The binder covers a helical surface and an adjoining loop on its target, a Micromonosporaceae protein containing a putative MazG NTP pyrophosphohydrolase catalytic core domain. The helical surface mixes small, hydrophobic and charged residues, while the loop presents polar and positively charged side chains.

Target sequence: MDETIWTRVRTARGWLDAANGTGEAELTCRMLKLTEEAGEVAGAWIGFLGQNPRKGVTHTRADVAAELADVAFTALVAIESLGLDARKVLGDCAGKVAGRLDPPAEGEVRRRAD

The starting design is a 76-residue minibinder that lays two helices across this surface.

Starting sequence: SEELEEELEEALEELYEKAYNVNEALQEIADYLPDPDANPTGLTLEELDDRLEDARAELAEAMAEVRRLQAEIAAQ

Co-folded model of the target and the binder:
Amino acid sequence: MDETIWTRVRTARGWLDAANGTGEAELTCRMLKLTEEAGEVAGAWIGFLGQNPRKGVTHTRADVAAELADVAFTALVAIESLGLDARKVLGDCAGKVAGRLDPPAEGEVRRRAD
Amino acid sequence: SEELEEELEEALEELYEKAYNVNEALQEIADYLPDPDANPTGLTLEELDDRLEDARAELAEAMAEVRRLQAEIAAQ
């Protein structure tokens, strides 16, 4: 059995729905979890650089990456919680970024218009 | 009940306030790190880091309270 990131995102959303429901207050918590996770990234980054002189170095590069992964996963669960396909939404976002980064090749201008 | 729904409304107001506080703490650190001497808060990074940790903890508590009240309403 091959489990993908998208299957795990849907499973996590399903668990949250079963535990907490899908009311507006619960969805608000899912959105604002991103704010909490951003705080964890900042704390981990400060700890990686050792920028707090009282604490020193408290985090590894892998710790920072793990907090960033939590942000990404939380965002995908939130998108699914809106009733949208997170894979499609993220794919559309990546397509827009790629269009801005790649100069038009001769004969490929129609791809940008689509 | 009306009492629980009113408590939930108050808890949601608190949740938004605590989220705002985390965003403020993050912005203060973002202003500090590139130029500590031009830091408008006058706080050390140690103090800013502590404020961020406290704000995060308060946000987590506010989320837990919203969920607690939702569970009580669902049990009615």

All structures and outcomes described here are computed from models of the interface, not measured. Each mutant is made from and compared with the parent, the best design up to that point.

## Mutant 1: positions 50 and 52

Changing D to P at position 50 and L to A at position 52, both in the binder's second helix, leaves predicted binding about the same. D50 forms a salt bridge with target R54 and L52 rests against target G39, whereas neither replacement keeps a steady contact. Both interactions therefore appear dispensable in this setting. The parent is retained.

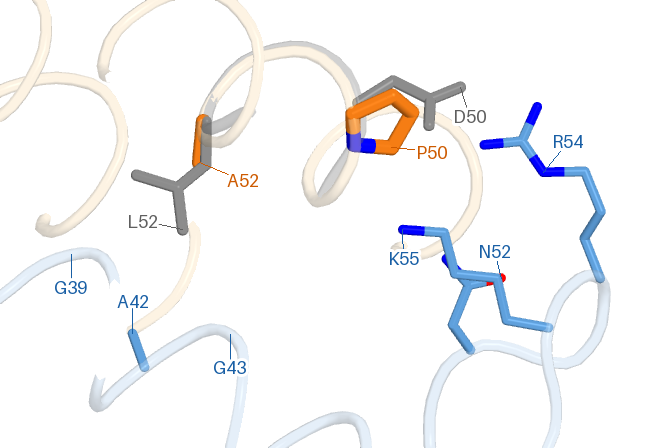
D to P at position 50 and L to A at position 52, with old side chains in gray, new ones in orange, and target residues including G39 and R54 in blue. Dashes in these pictures mark polar contacts in a single prediction; some don't hold up in repeat predictions, and the text doesn't count them.

## Mutant 2: positions 19 and 67

With A to K at position 19 and R to V at position 67, predicted binding is weaker. In the parent, A19 on the first helix touches target L32, and R67 on the second lies against target N20 and C29 while pairing with E26. The mutant cannot be placed reliably on the target, so its contacts offer no explanation. Neither mutation is kept.

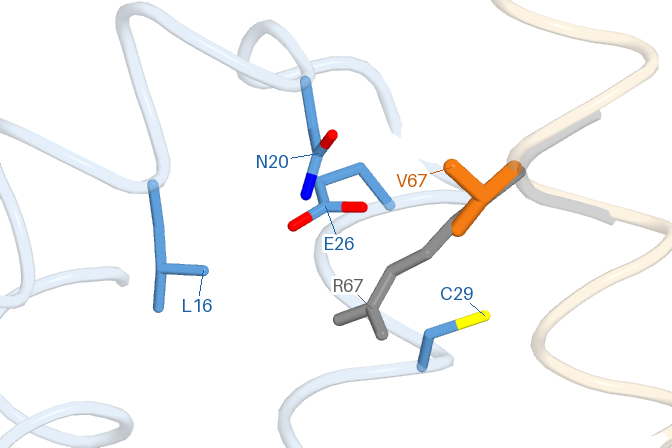
R to V at position 67, with target N20, E26 and C29.

## Mutant 3: position 45

L to M at position 45, in the second helix, makes predicted binding stronger. Methionine meets the same target residues as leucine, I46 and Q51, and binder L52 gains a contact with target A42. The flexible, unbranched side chain may let this part of the helix settle more comfortably. This mutant becomes the parent.

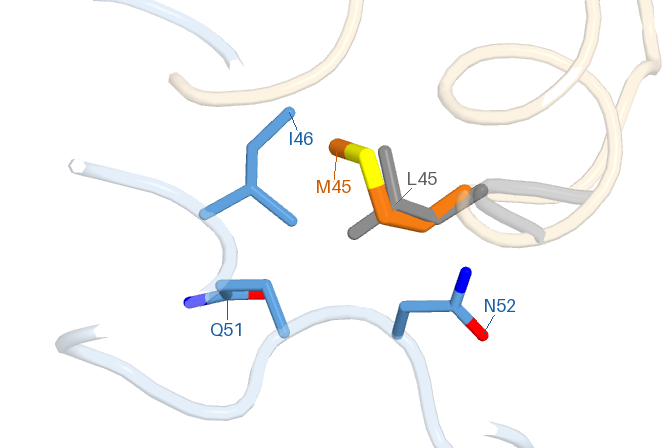
L to M at position 45, beside target I46, Q51 and N52.

## Mutant 4: position 23

N to Q at position 23 has no appreciable effect on predicted binding. Either amide only grazes target T35 from the first helix, so the extra length seems to add nothing. The parent stays.

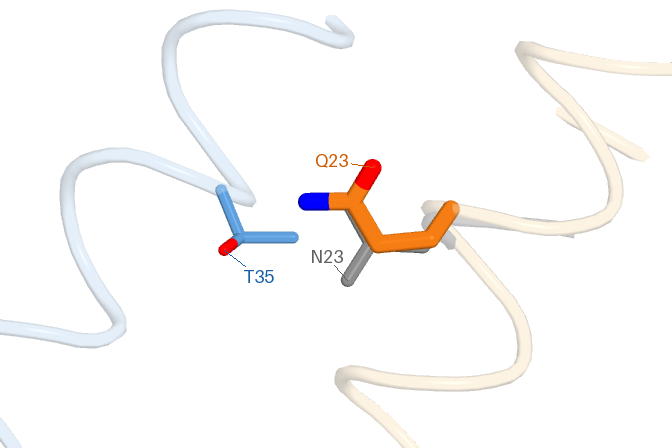
N to Q at position 23, near target T35.

## Mutant 5: position 63

After M to I at position 63, predicted binding is stronger. Isoleucine in the second helix keeps methionine's contacts with target C29 and K33 but no longer reaches E36. Binder L15 gains target C29, while binder L26 loses target A38, D49 loses target I46, and R56 loses a salt bridge to target E36. A compact hydrophobic residue may fit this site better, although the contacts alone do not explain the gain. The mutation is carried forward.

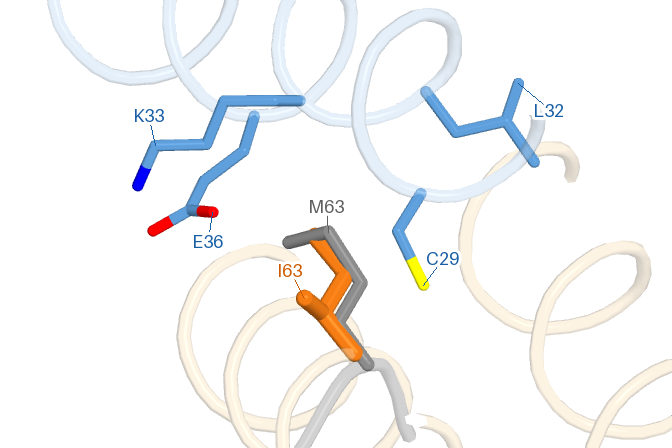
M to I at position 63, with target C29, K33 and E36.

## Mutant 6: positions 19 and 49

Combining A to Y at position 19 with D to T at position 49 gives much weaker predicted binding. Tyrosine adds target T35 to alanine's contact with L32. In the second helix, threonine keeps the hydrogen bond to target N52 and touches I46, but loses aspartate's salt bridge to target K55, as does nearby binder E53. Lost charge pairing and added bulk at position 19 are both plausible causes. The parent is unchanged.

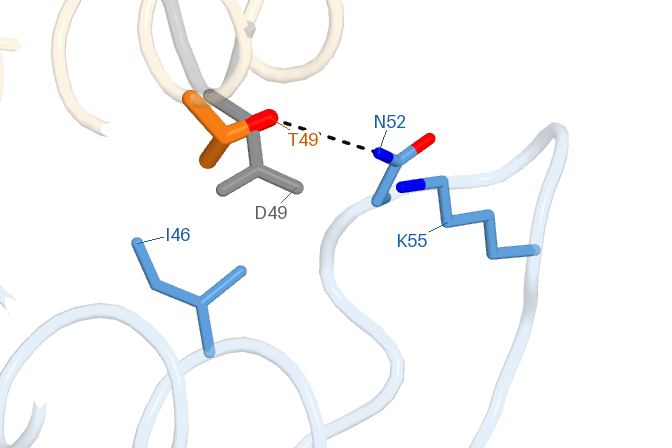
D to T at position 49, with target I46, N52 and K55.

## Mutant 7: position 15

L to R at position 15, in the first helix, makes predicted binding far weaker. Arginine retains leucine's contacts with target C29 and L32, adds T28 and hydrogen bonds to the backbone of A25. Its binder neighbor Y16, however, loses target T28 and L32. A long, charged side chain probably disrupts this hydrophobic patch, and the mutation is dropped.

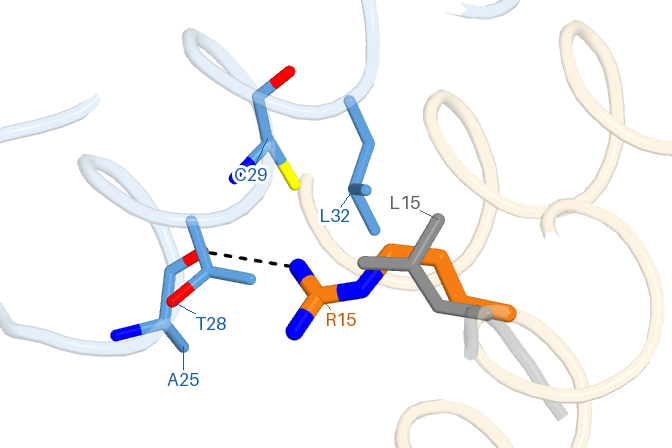
L to R at position 15, among target A25, T28, C29 and L32.

## Mutant 8: positions 49 and 59

When D to Y at position 49 accompanies L to A at position 59, predicted binding is much weaker. Tyrosine lies against target I46 and N52 but lacks aspartate's hydrogen bond to N52 and salt bridge to K55. Further along the second helix, alanine keeps leucine's contact with target E36 but loses T35. Either loss could account for the result, and the parent stands.

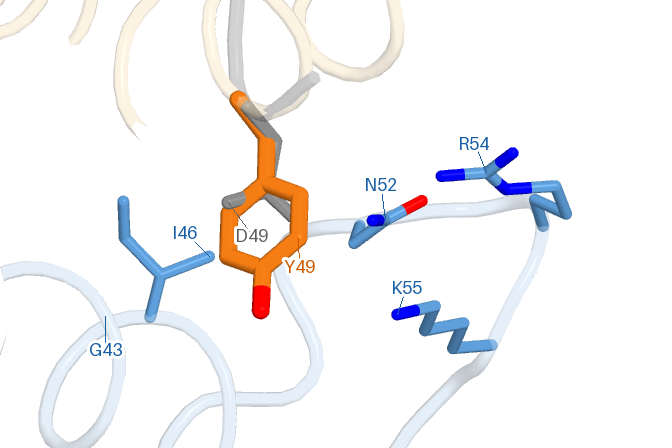
D to Y at position 49, with target I46, N52 and K55.

## Mutant 9: positions 19 and 56

A to F at position 19 together with R to N at position 56 yields weaker predicted binding. Phenylalanine extends beyond target L32 to T35, and binder L15 loses target C29. Asparagine, in the second helix, keeps arginine's contacts with target G39 and E40 and adds a hydrogen bond to the G39 backbone. The same L15 contact disappears in the mutant carrying Y19, which suggests crowding by the ring, though neither mutant isolates it. The pair is discarded.

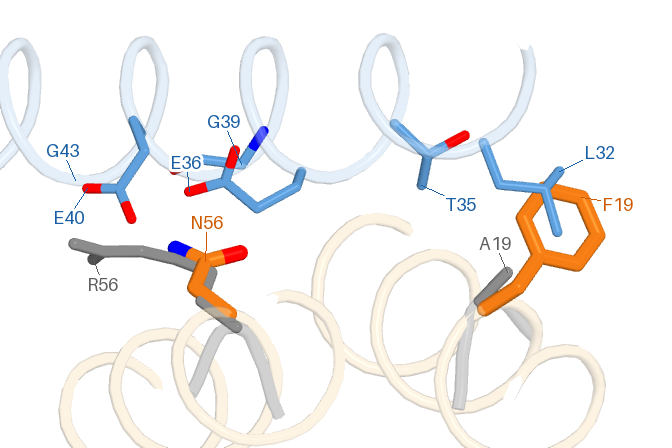
A to F at position 19 and R to N at position 56, with target L32, T35, G39 and E40.

## Mutant 10: position 63

With I to F at position 63, predicted binding becomes weaker. The ring reaches target L32 and E36 as well as C29 and K33, but binder V66 and Q70 both lose target A25. Its bulk may lift the end of the second helix away from the target. Isoleucine stays.

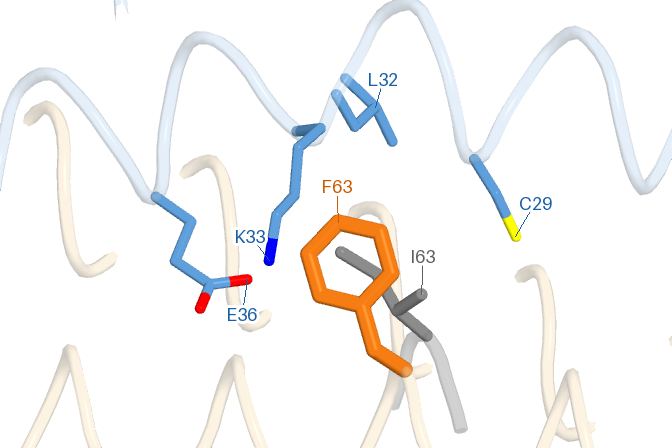
I to F at position 63, against target C29, L32, K33 and E36.

## Mutant 11: positions 26 and 56

Pairing L to K at position 26 with R to V at position 56 makes predicted binding much stronger. On the first helix, leucine only brushes target G39 and A42, whereas lysine rests on A38. Valine preserves arginine's contacts with target G39 and E40. Binder D49 regains target I46, although binder L15, L33 and M45 each lose a contact. A short hydrophobic residue may suit the flat surface at the glycine, and lysine may pack while leaving its charge in solvent, but their contributions cannot be separated. Both mutations enter the parent.

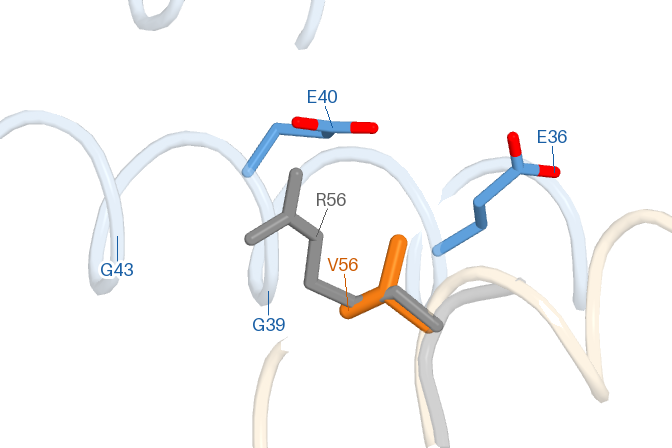
R to V at position 56, with target E36, G39, E40 and G43.

## Mutant 12: positions 29 and 45

For I to V at position 29 plus M to Y at position 45, predicted binding is weaker. Valine on the first helix still touches target I46. Where methionine now meets only target Q51, tyrosine also contacts I46 and N52 and hydrogen bonds to Q51. These added contacts do not explain the decline. The parent is retained.

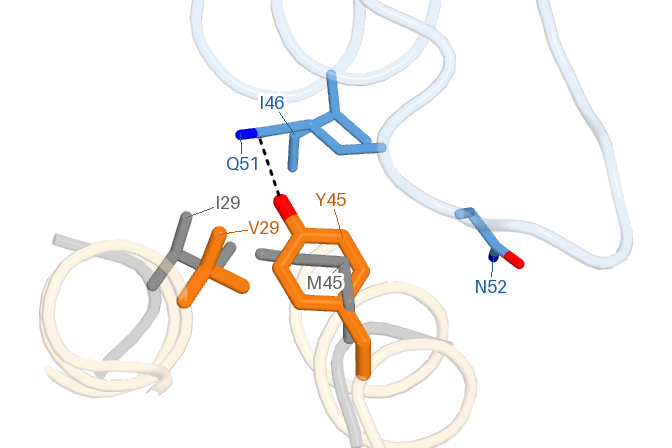
I to V at position 29 and M to Y at position 45, with target I46, Q51 and N52.

## Mutant 13: position 52

L to Y at position 52 results in far weaker predicted binding. Tyrosine keeps leucine's contact with target A42 and adds G39, including a hydrogen bond to its backbone. Meanwhile binder K26 loses target A38, and binder D49 loses target I46. The ring is probably too large for a place where the helices approach closely, so L52 remains.

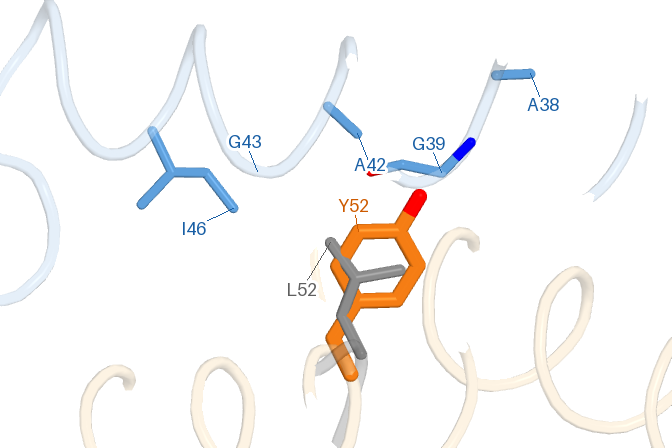
L to Y at position 52, with target A38, G39, A42 and I46.

## Mutant 14: position 70

Q to R at position 70 leaves predicted binding essentially unchanged. Near the end of the second helix, glutamine lies against target A25 and E26. Arginine instead contacts target N20 and hydrogen bonds to the target backbone at A19 and N20. The exchange appears even and is not adopted.

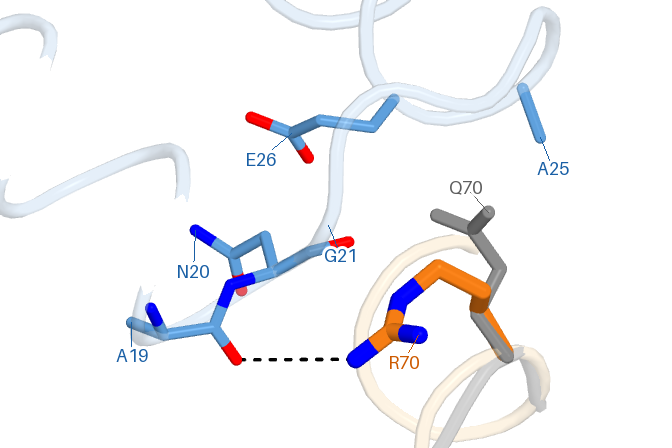
Q to R at position 70, with target A19, N20, A25 and E26.

## Mutant 15: positions 49 and 70

With D to I at position 49 and Q to D at position 70, predicted binding is far weaker. Isoleucine still touches target I46 and N52, but its side chain can neither hydrogen bond to N52 nor pair with K55. D70 makes only glancing contact with target N20, A25 and E26, and may be repelled by that glutamate. Either change could be responsible, and neither is kept.

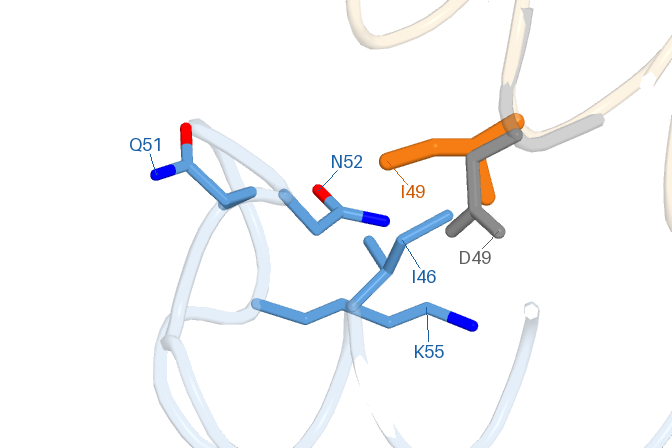
D to I at position 49, with target I46, N52 and K55.

## Mutant 16: positions 22 and 70

V to T at position 22 alongside Q to H at position 70 leads to much weaker predicted binding. Threonine on the first helix contacts target T35 as valine does, while histidine trades target A25 and E26 for a hydrogen bond to the N20 backbone. Because arginine makes a similar trade without penalty, that shift alone is an unlikely explanation. Burying threonine's hydroxyl may be costly, or histidine may fit poorly. The parent stays.

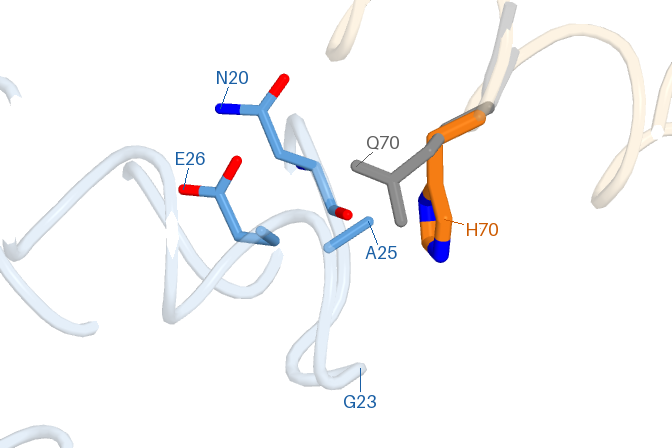
Q to H at position 70, with target N20, A25 and E26.

## The final design

The best design is mutant 11, which carries L to K at position 26, L to M at position 45, R to V at position 56 and M to I at position 63. Its predicted binding is much stronger than that of the starting design, and its interface is modelled with confidence.

Final sequence: SEELEEELEEALEELYEKAYNVNEAKQEIADYLPDPDANPTGLTMEELDDRLEDAVAELAEAIAEVRRLQAEIAAQ

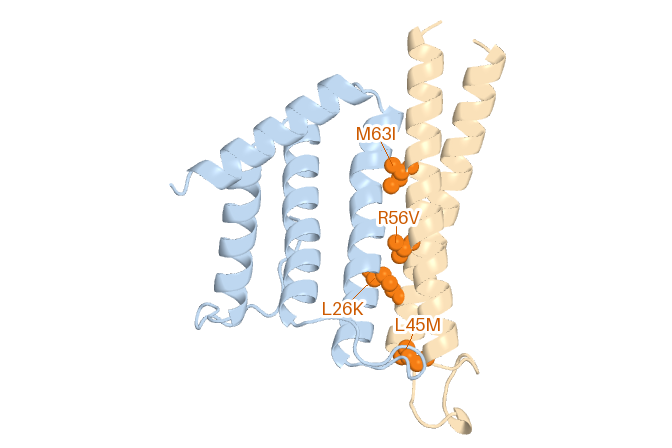
The final complex, with the target in pale blue, the binder in pale orange and side chains that differ from the start as orange spheres.

## What the predictions favor

Along the target helix from A25 to I46, the predictions favor mostly hydrophobic side chains of modest size. Binder L15, Y16 and A19 gather around target L32, binder V22 and L59 cover target T35, and binder L52 meets target A42. Isoleucine is preferred to methionine or phenylalanine at binder position 63, and methionine to leucine at 45. K26 and V56 are favored as a pair.

At the target loop, the predictions favor aspartate at binder position 49, where it engages both target N52 and K55. Every mutant replacing it has much weaker predicted binding, though each carries a second mutation. Binder positions 23, 50 and 70 tolerate glutamine, proline and arginine, respectively.

The changes to avoid are arginine at binder position 15, aromatic rings at 52 and 63 and, less certainly, large residues at 19. On this surface, an extra contact or hydrogen bond does not by itself strengthen predicted binding, particularly when a larger side chain costs its neighbors their packing.